Substitutions in a minibinder against a bacterial B12-binding domain

The target was a bacterial B12-binding domain-containing protein.

Target sequence: MAERMPRILLAKLGHGHKEALLNLAKRLGDAGFEIVYTELEDPQAIVGTAIQESVDHIGITVLEDGDIGPVEQIKNFLDDGEESHITIAVGGLIEREQLEELKGMGVDACFPRGTSFDELIRWAQENIASRGPTSLQGK

Starting minibinder sequence: NSEEESERINYRIYIRGNRITIVLEGRLTKEQIIKKLREILFLLGRPPPGEEFVEEELEEFLKSDDIKEFTLIVEN

Nothing was measured in a lab: every structure and every effect described here is a computational prediction.

1. The first mutant combined Y14W and I15Y, and its predicted binding was far weaker than that of the starting design. Both positions lie on the binder's first strand, where Y14 had rested against target V36 and hydrogen-bonded to target E53, while I15 had touched target A25 and paired its backbone with target I35. The mutant could not be placed reliably on the target. Larger rings may have crowded the paired strands. The starting design remained the current lead.

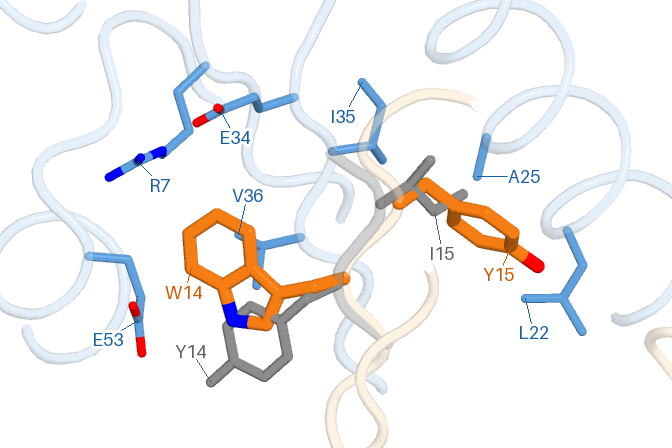
Binder I15Y and Y14W, with old side chains in gray and new ones in orange, near target A25, I35, V36 and E53 in blue. Here and below, any dashes link polar atoms that lie close in one sampled model; some don't hold up in repeat predictions, and the text doesn't count them.

2. Y11M, Y14D and I15T together were predicted to be very damaging. Binder Y11, also on the first strand, had lain against target Y37 and hydrogen-bonded to target E39, but the mutant had no dependable binding position. Plausibly, losing two aromatic rings and an isoleucine stripped away too much nonpolar surface, and the new aspartate may have repelled target E53.

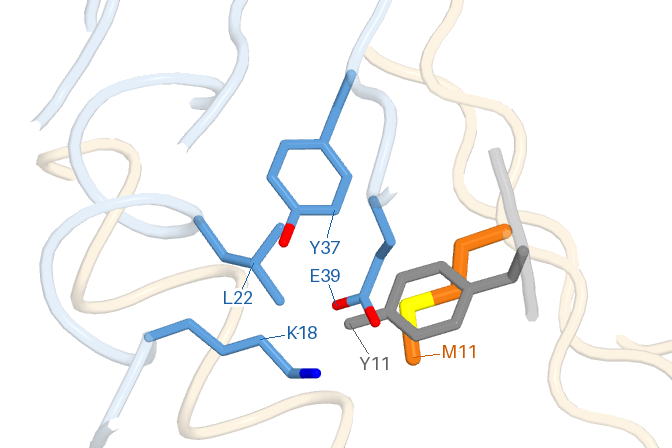
Binder Y11M, overlaid on the starting design's pose, with target K18, L22, Y37 and E39.

3. With I15V, R46L and F61Q, predicted binding became far stronger. Binder V15 kept the backbone pairing with target I35 but no longer reached target A25. Loop position 46 gave up a backbone hydrogen bond to target N23, and position 61, in the third helix, left target K26. The binder shifted, bringing its I13 against target L22, its L44 into a backbone hydrogen bond with target K26, and its K36 near the similarly charged target K18. Since the substituted residues only lost contacts, the gain may have come from this new seating. The mutant became the current lead, carrying all three substitutions forward.

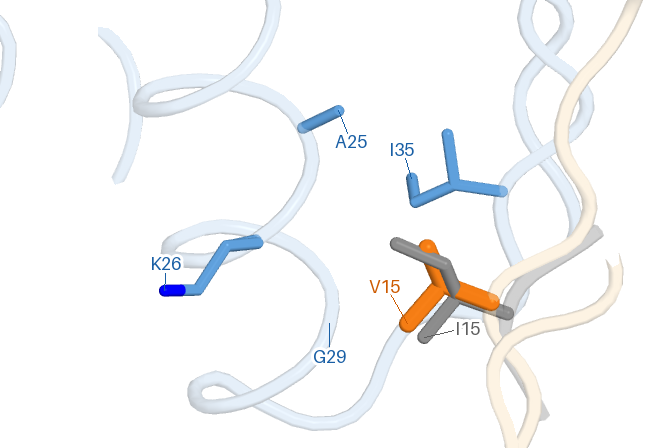
Binder I15V beside target A25, K26, G29 and I35.

4. The pair Y11M and R12Q was predicted to be highly harmful. Binder M11 still touched target Y37 and E39, but the tyrosine's hydrogen bond to the latter was gone, as expected for a side chain with no hydroxyl. Its strand neighbor at position 12 only grazed the target before and after. The bond from binder L44 to target K26 also disappeared. These losses may have contributed, though they seem modest for so large a drop.

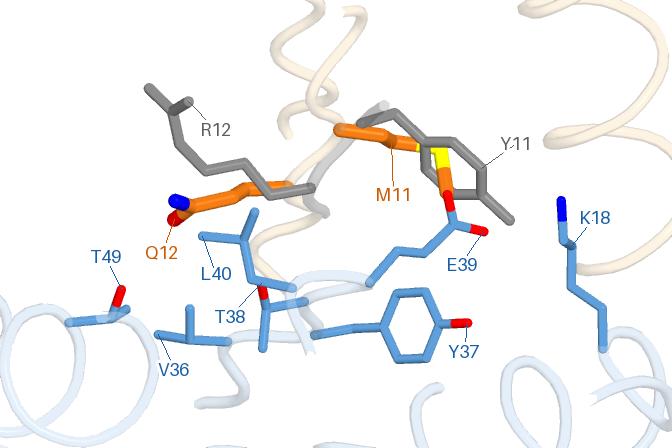
Binder Y11M and R12Q with target V36, Y37, T38 and E39.

5. E7D with R12Q gave weaker predicted binding than the current lead. Position 7, in the binder's first helix, had no lasting contact with the target in either form. Binder Q12 settled against target T38, and binder I20 met target K26 as binder L44 lost its hydrogen bond there. This exchange of contacts did not clearly explain the decline.

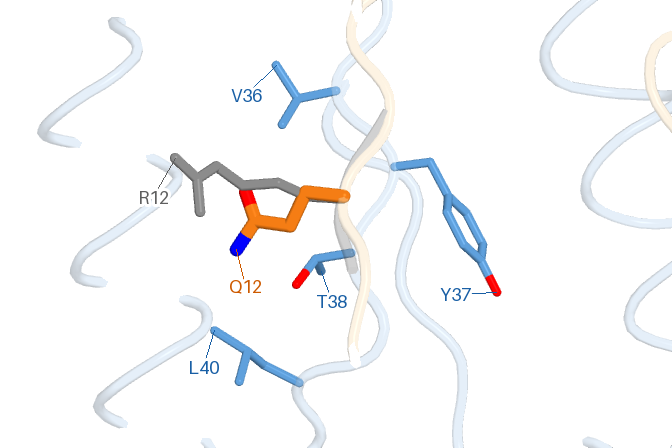
Binder R12Q near target V36, Y37, T38 and L40.

6. A mutant carrying Y11M, R12Q and V54I was predicted to be harmful. Binder M11 made a backbone hydrogen bond with target E39 and, like binder L43, reached target K18, while Q12 touched target T38. However, binder Y14 and L44 lost their hydrogen bonds to target E53 and K26. Adding V54I softened the drop seen in mutant 4, for no evident reason, since this third-helix position made no stable contact with the target.

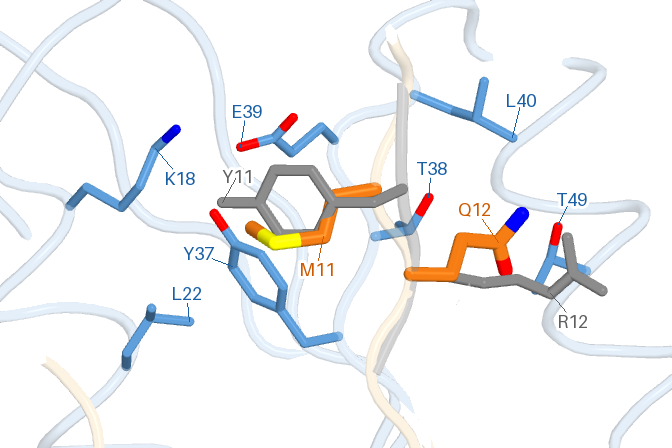
Binder Y11M and R12Q among target K18, Y37, T38 and E39.

7. Pairing R12Q with G45N weakened predicted binding. Binder Q12 again leaned on target T38, and loop position 45 merely brushed target K26 as either residue, so the contacts offered little explanation. Glycine may allow a loop shape that asparagine suits less well. Alternatively, the recurring R12Q may have removed a useful positive charge near an acidic stretch of the target, although it was never tested alone.

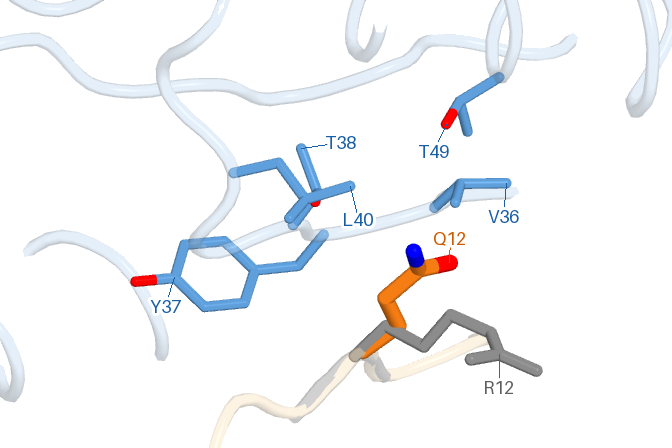
Binder R12Q alongside target V36, Y37, T38, L40 and T49.

8. The combination of Y11M, R12Q and L43Y was predicted to be damaging. In the binder's second helix, Y43 kept the leucine's contacts with target E19 and L22 and extended to target K18. As in mutant 6, binder M11 paired its backbone with target E39, Q12 met target T38, and binder Y14 and L44 lost their hydrogen bonds. The drop was smaller than in mutant 4, which lacked only L43Y, so the tyrosine's longer reach may have offered partial compensation.

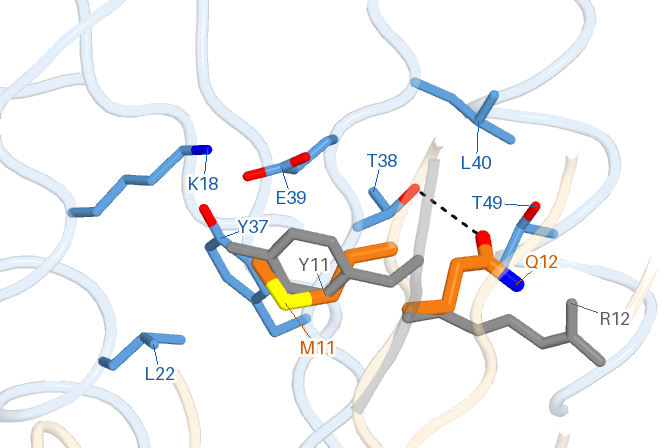
Binder Y11M and R12Q next to target K18, L22, Y37, T38 and E39.

9. V15I and E25K were predicted to be tolerated, leaving the design about level with the current lead. Isoleucine's extra carbon restored the contact with target A25, while binder position 25, on the second strand, stayed out of the interface. Binder R12 gained contact with target V36 and a hydrogen bond to target T49, binder I20 met target K26, and binder K36 was no longer near target K18. The hydrogen bond from binder L44 vanished without a net cost, suggesting that it was not essential. Neither substitution was kept from this mutant.

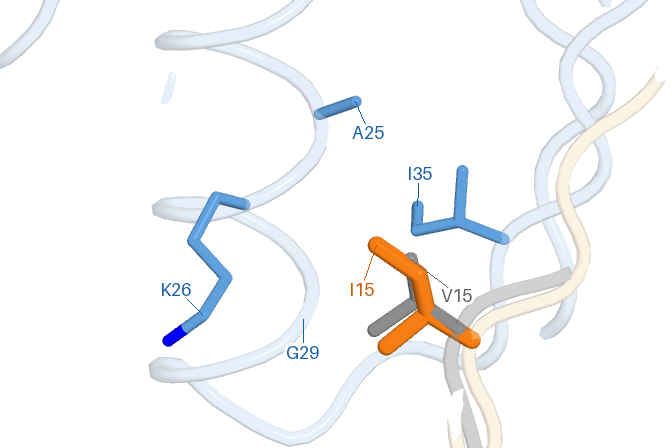
Binder V15I with target A25, K26, G29 and I35.

10. Predicted binding was much weaker after I13K, R16Y and L44R. In the current lead, binder I13 and L44 both rested on target L22, and binder R16, on the first strand, formed salt bridges with target E34 and E53. No trustworthy arrangement emerged for the mutant. Two positive charges probably suited the hydrophobic patch poorly, especially with target K26 nearby, and tyrosine could not replace the arginine's charge pairing.

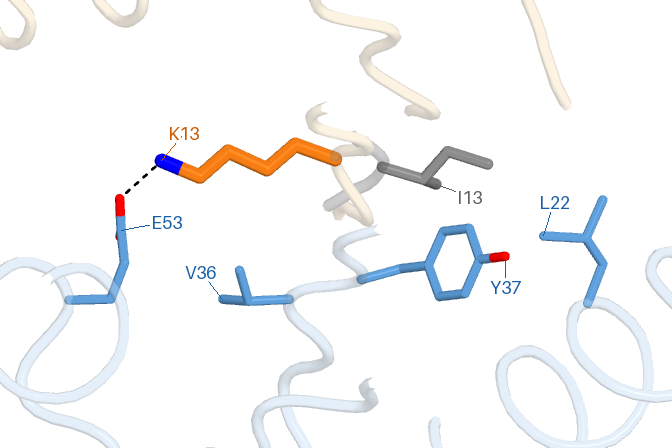
Binder I13K near target L22, V36, Y37 and E53.

11. I13P plus K36I was predicted to be severely harmful. Replacing K36 in the binder's second helix removed a positive charge near target K18, yet the mutant found no convincing place on the target. Binder I13 had been hydrogen-bonded backbone to backbone with target Y37. Proline lacks an amide hydrogen and fits strands badly, so disrupted pairing is a likely explanation.

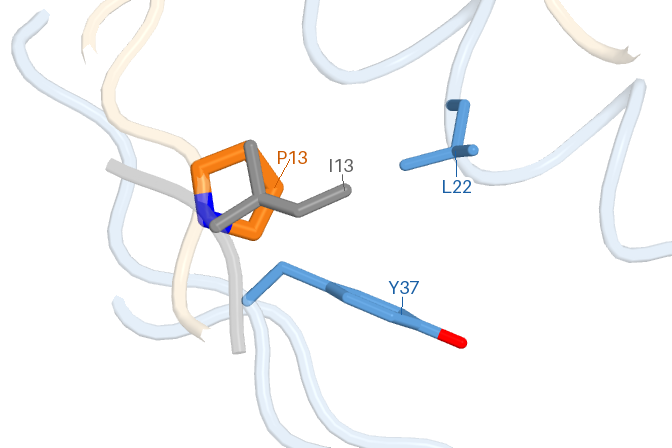
Binder I13P beside target L22 and Y37.

12. Introducing L46R and V54K left predicted binding far weaker. Neither position held a steady contact with the target before or after, but the binder moved, bringing its L43 against target K18 and taking its K36 away. Those contacts did not account for the loss. Because L46R reversed part of mutant 3, the loop may influence how the binder sits, although V54K could equally have been responsible.

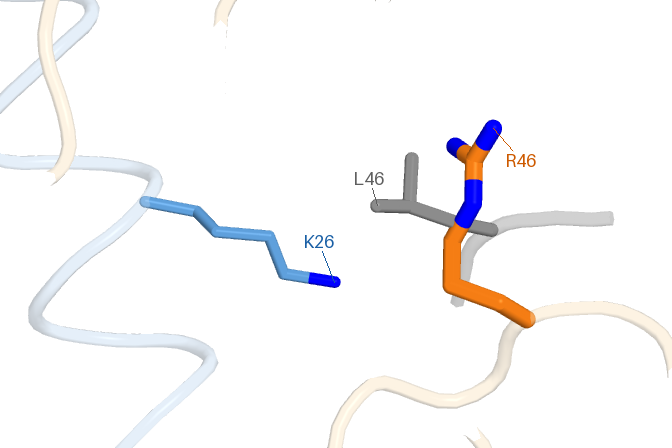
Binder L46R with target K26.

13. The trio I13M, Y14W and L43A was predicted to be harmful. Binder M13 kept its backbone pairing with target Y37 but lost touch with target L22, and binder L44 lost its hydrogen bond. W14 retained the tyrosine's contacts with target V36 and E53, and A43 still met target E19 and L22, though with a much smaller side chain. Thinner coverage of target L22 may explain the result. That W14 fitted here also casts suspicion on I15Y in mutant 1.

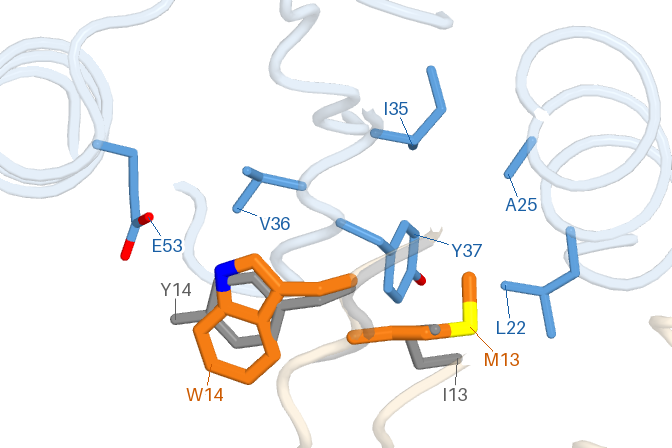
Binder I13M and Y14W among target L22, V36, Y37 and E53.

14. For Y11M, R12L and R16S, predicted binding was weaker. Binder M11 lacked the hydrogen bond to target E39, and S16 offered a hydrogen bond to target E34 in place of the arginine's salt bridges. Binder L12 touched target T38, while target K18 gained contact with binder L43 and a salt bridge with the binder's own E39. These additions apparently did not make up for the poorer match to the target's glutamates.

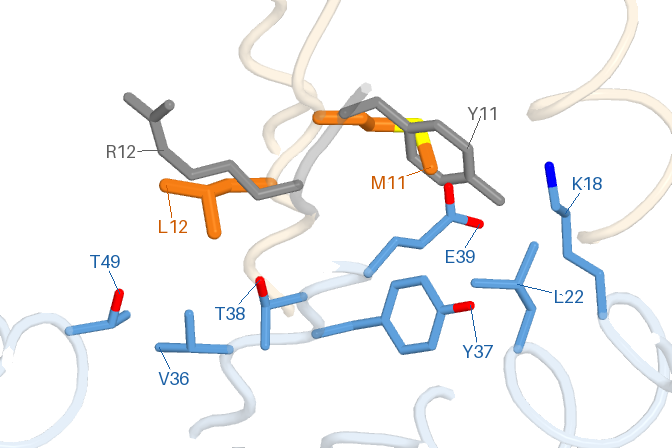
Binder Y11M and R12L near target K18, Y37, T38 and E39.

15. Three valines, I13V, R16V and L44V, were predicted to be very damaging as a set. Binder V13 preserved the contacts with target L22 and Y37. V16 still touched target E34 but could form no salt bridge, and V44 kept target L22 while losing target K26. New contacts from binder Y11 to target L22 and binder I20 to target K26 did not rescue the design. Lost charge, shorter reach and valine's poor fit in a helix at position 44 could all have contributed.

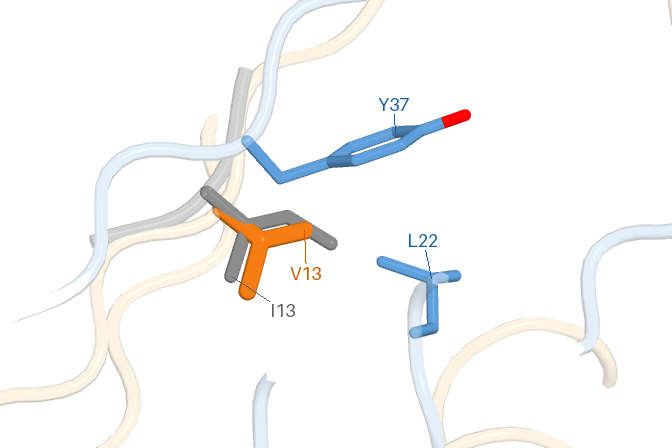
Binder I13V with target L22 and Y37.

16. V15I together with L43Y was predicted to be advantageous. Binder I15 regained target A25, Y43 spanned target K18, E19 and L22, and binder I20 met target K26. Binder K36 no longer sat near target K18, while binder Y14 lost its hold on target E53. Fuller packing against the target's helix and less charge repulsion may explain the gain. Mutants 8 and 9 hint that the tyrosine mattered more, but neither substitution was tested alone. This mutant became the current lead.

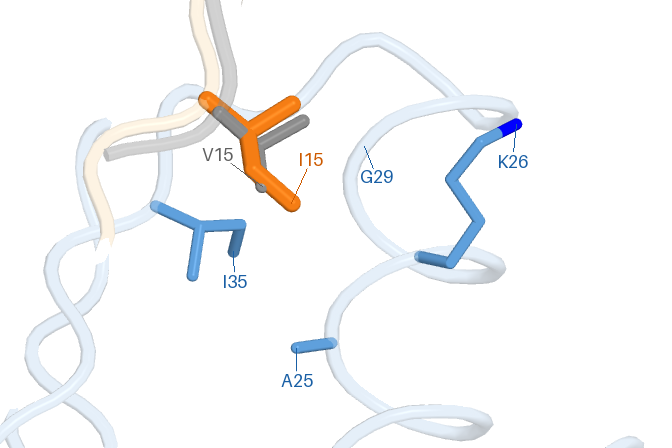
Binder V15I next to target A25, K26, G29 and I35.

Mutant 16 was the best design overall, with a confidently modelled interface and far stronger predicted binding than the start. Because position 15 had returned to isoleucine, its net substitutions were L43Y, R46L and F61Q.

Final sequence: NSEEESERINYRIYIRGNRITIVLEGRLTKEQIIKKLREILFYLGLPPPGEEFVEEELEEQLKSDDIKEFTLIVEN

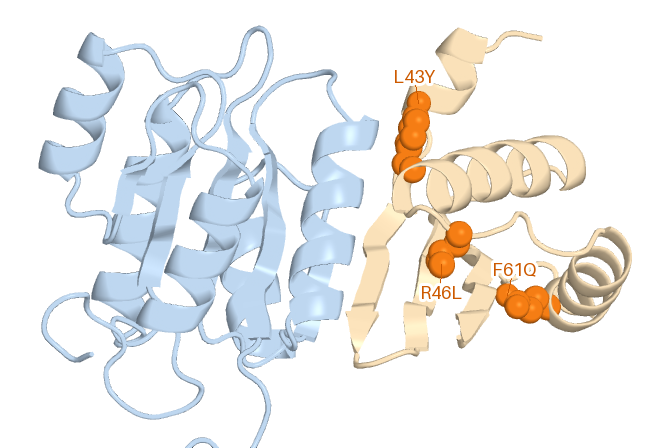
The whole final complex, with the target in pale blue, the binder in pale orange and the side chains that differ from the start as orange spheres.

Against this target, the predictions favored a binder strand whose positions 13 and 15 pair backbone to backbone with target Y37 and I35. Isoleucine suited position 13, where it also reached target L22, and either isoleucine or valine suited position 15. The best designs kept binder Y11 against target Y37 and E39, Y14 against target V36, and arginines at 12 and 16, the latter beside target E34. Along the target's helix, the predictions favored sizeable, mostly nonpolar side chains: tyrosine at binder position 43 across target K18, E19 and L22, leucine at 44 on target L22, and binder I20 and L46 on target K26.

Every mutant carried several substitutions, so the cautions about single positions are inferences. The predictions argued against proline or lysine at binder position 13, a bulky ring or polar residue at 15, smaller or charged residues around target L22, and arginine at 46. They also disfavored giving up the binder's Y11, R12 or R16.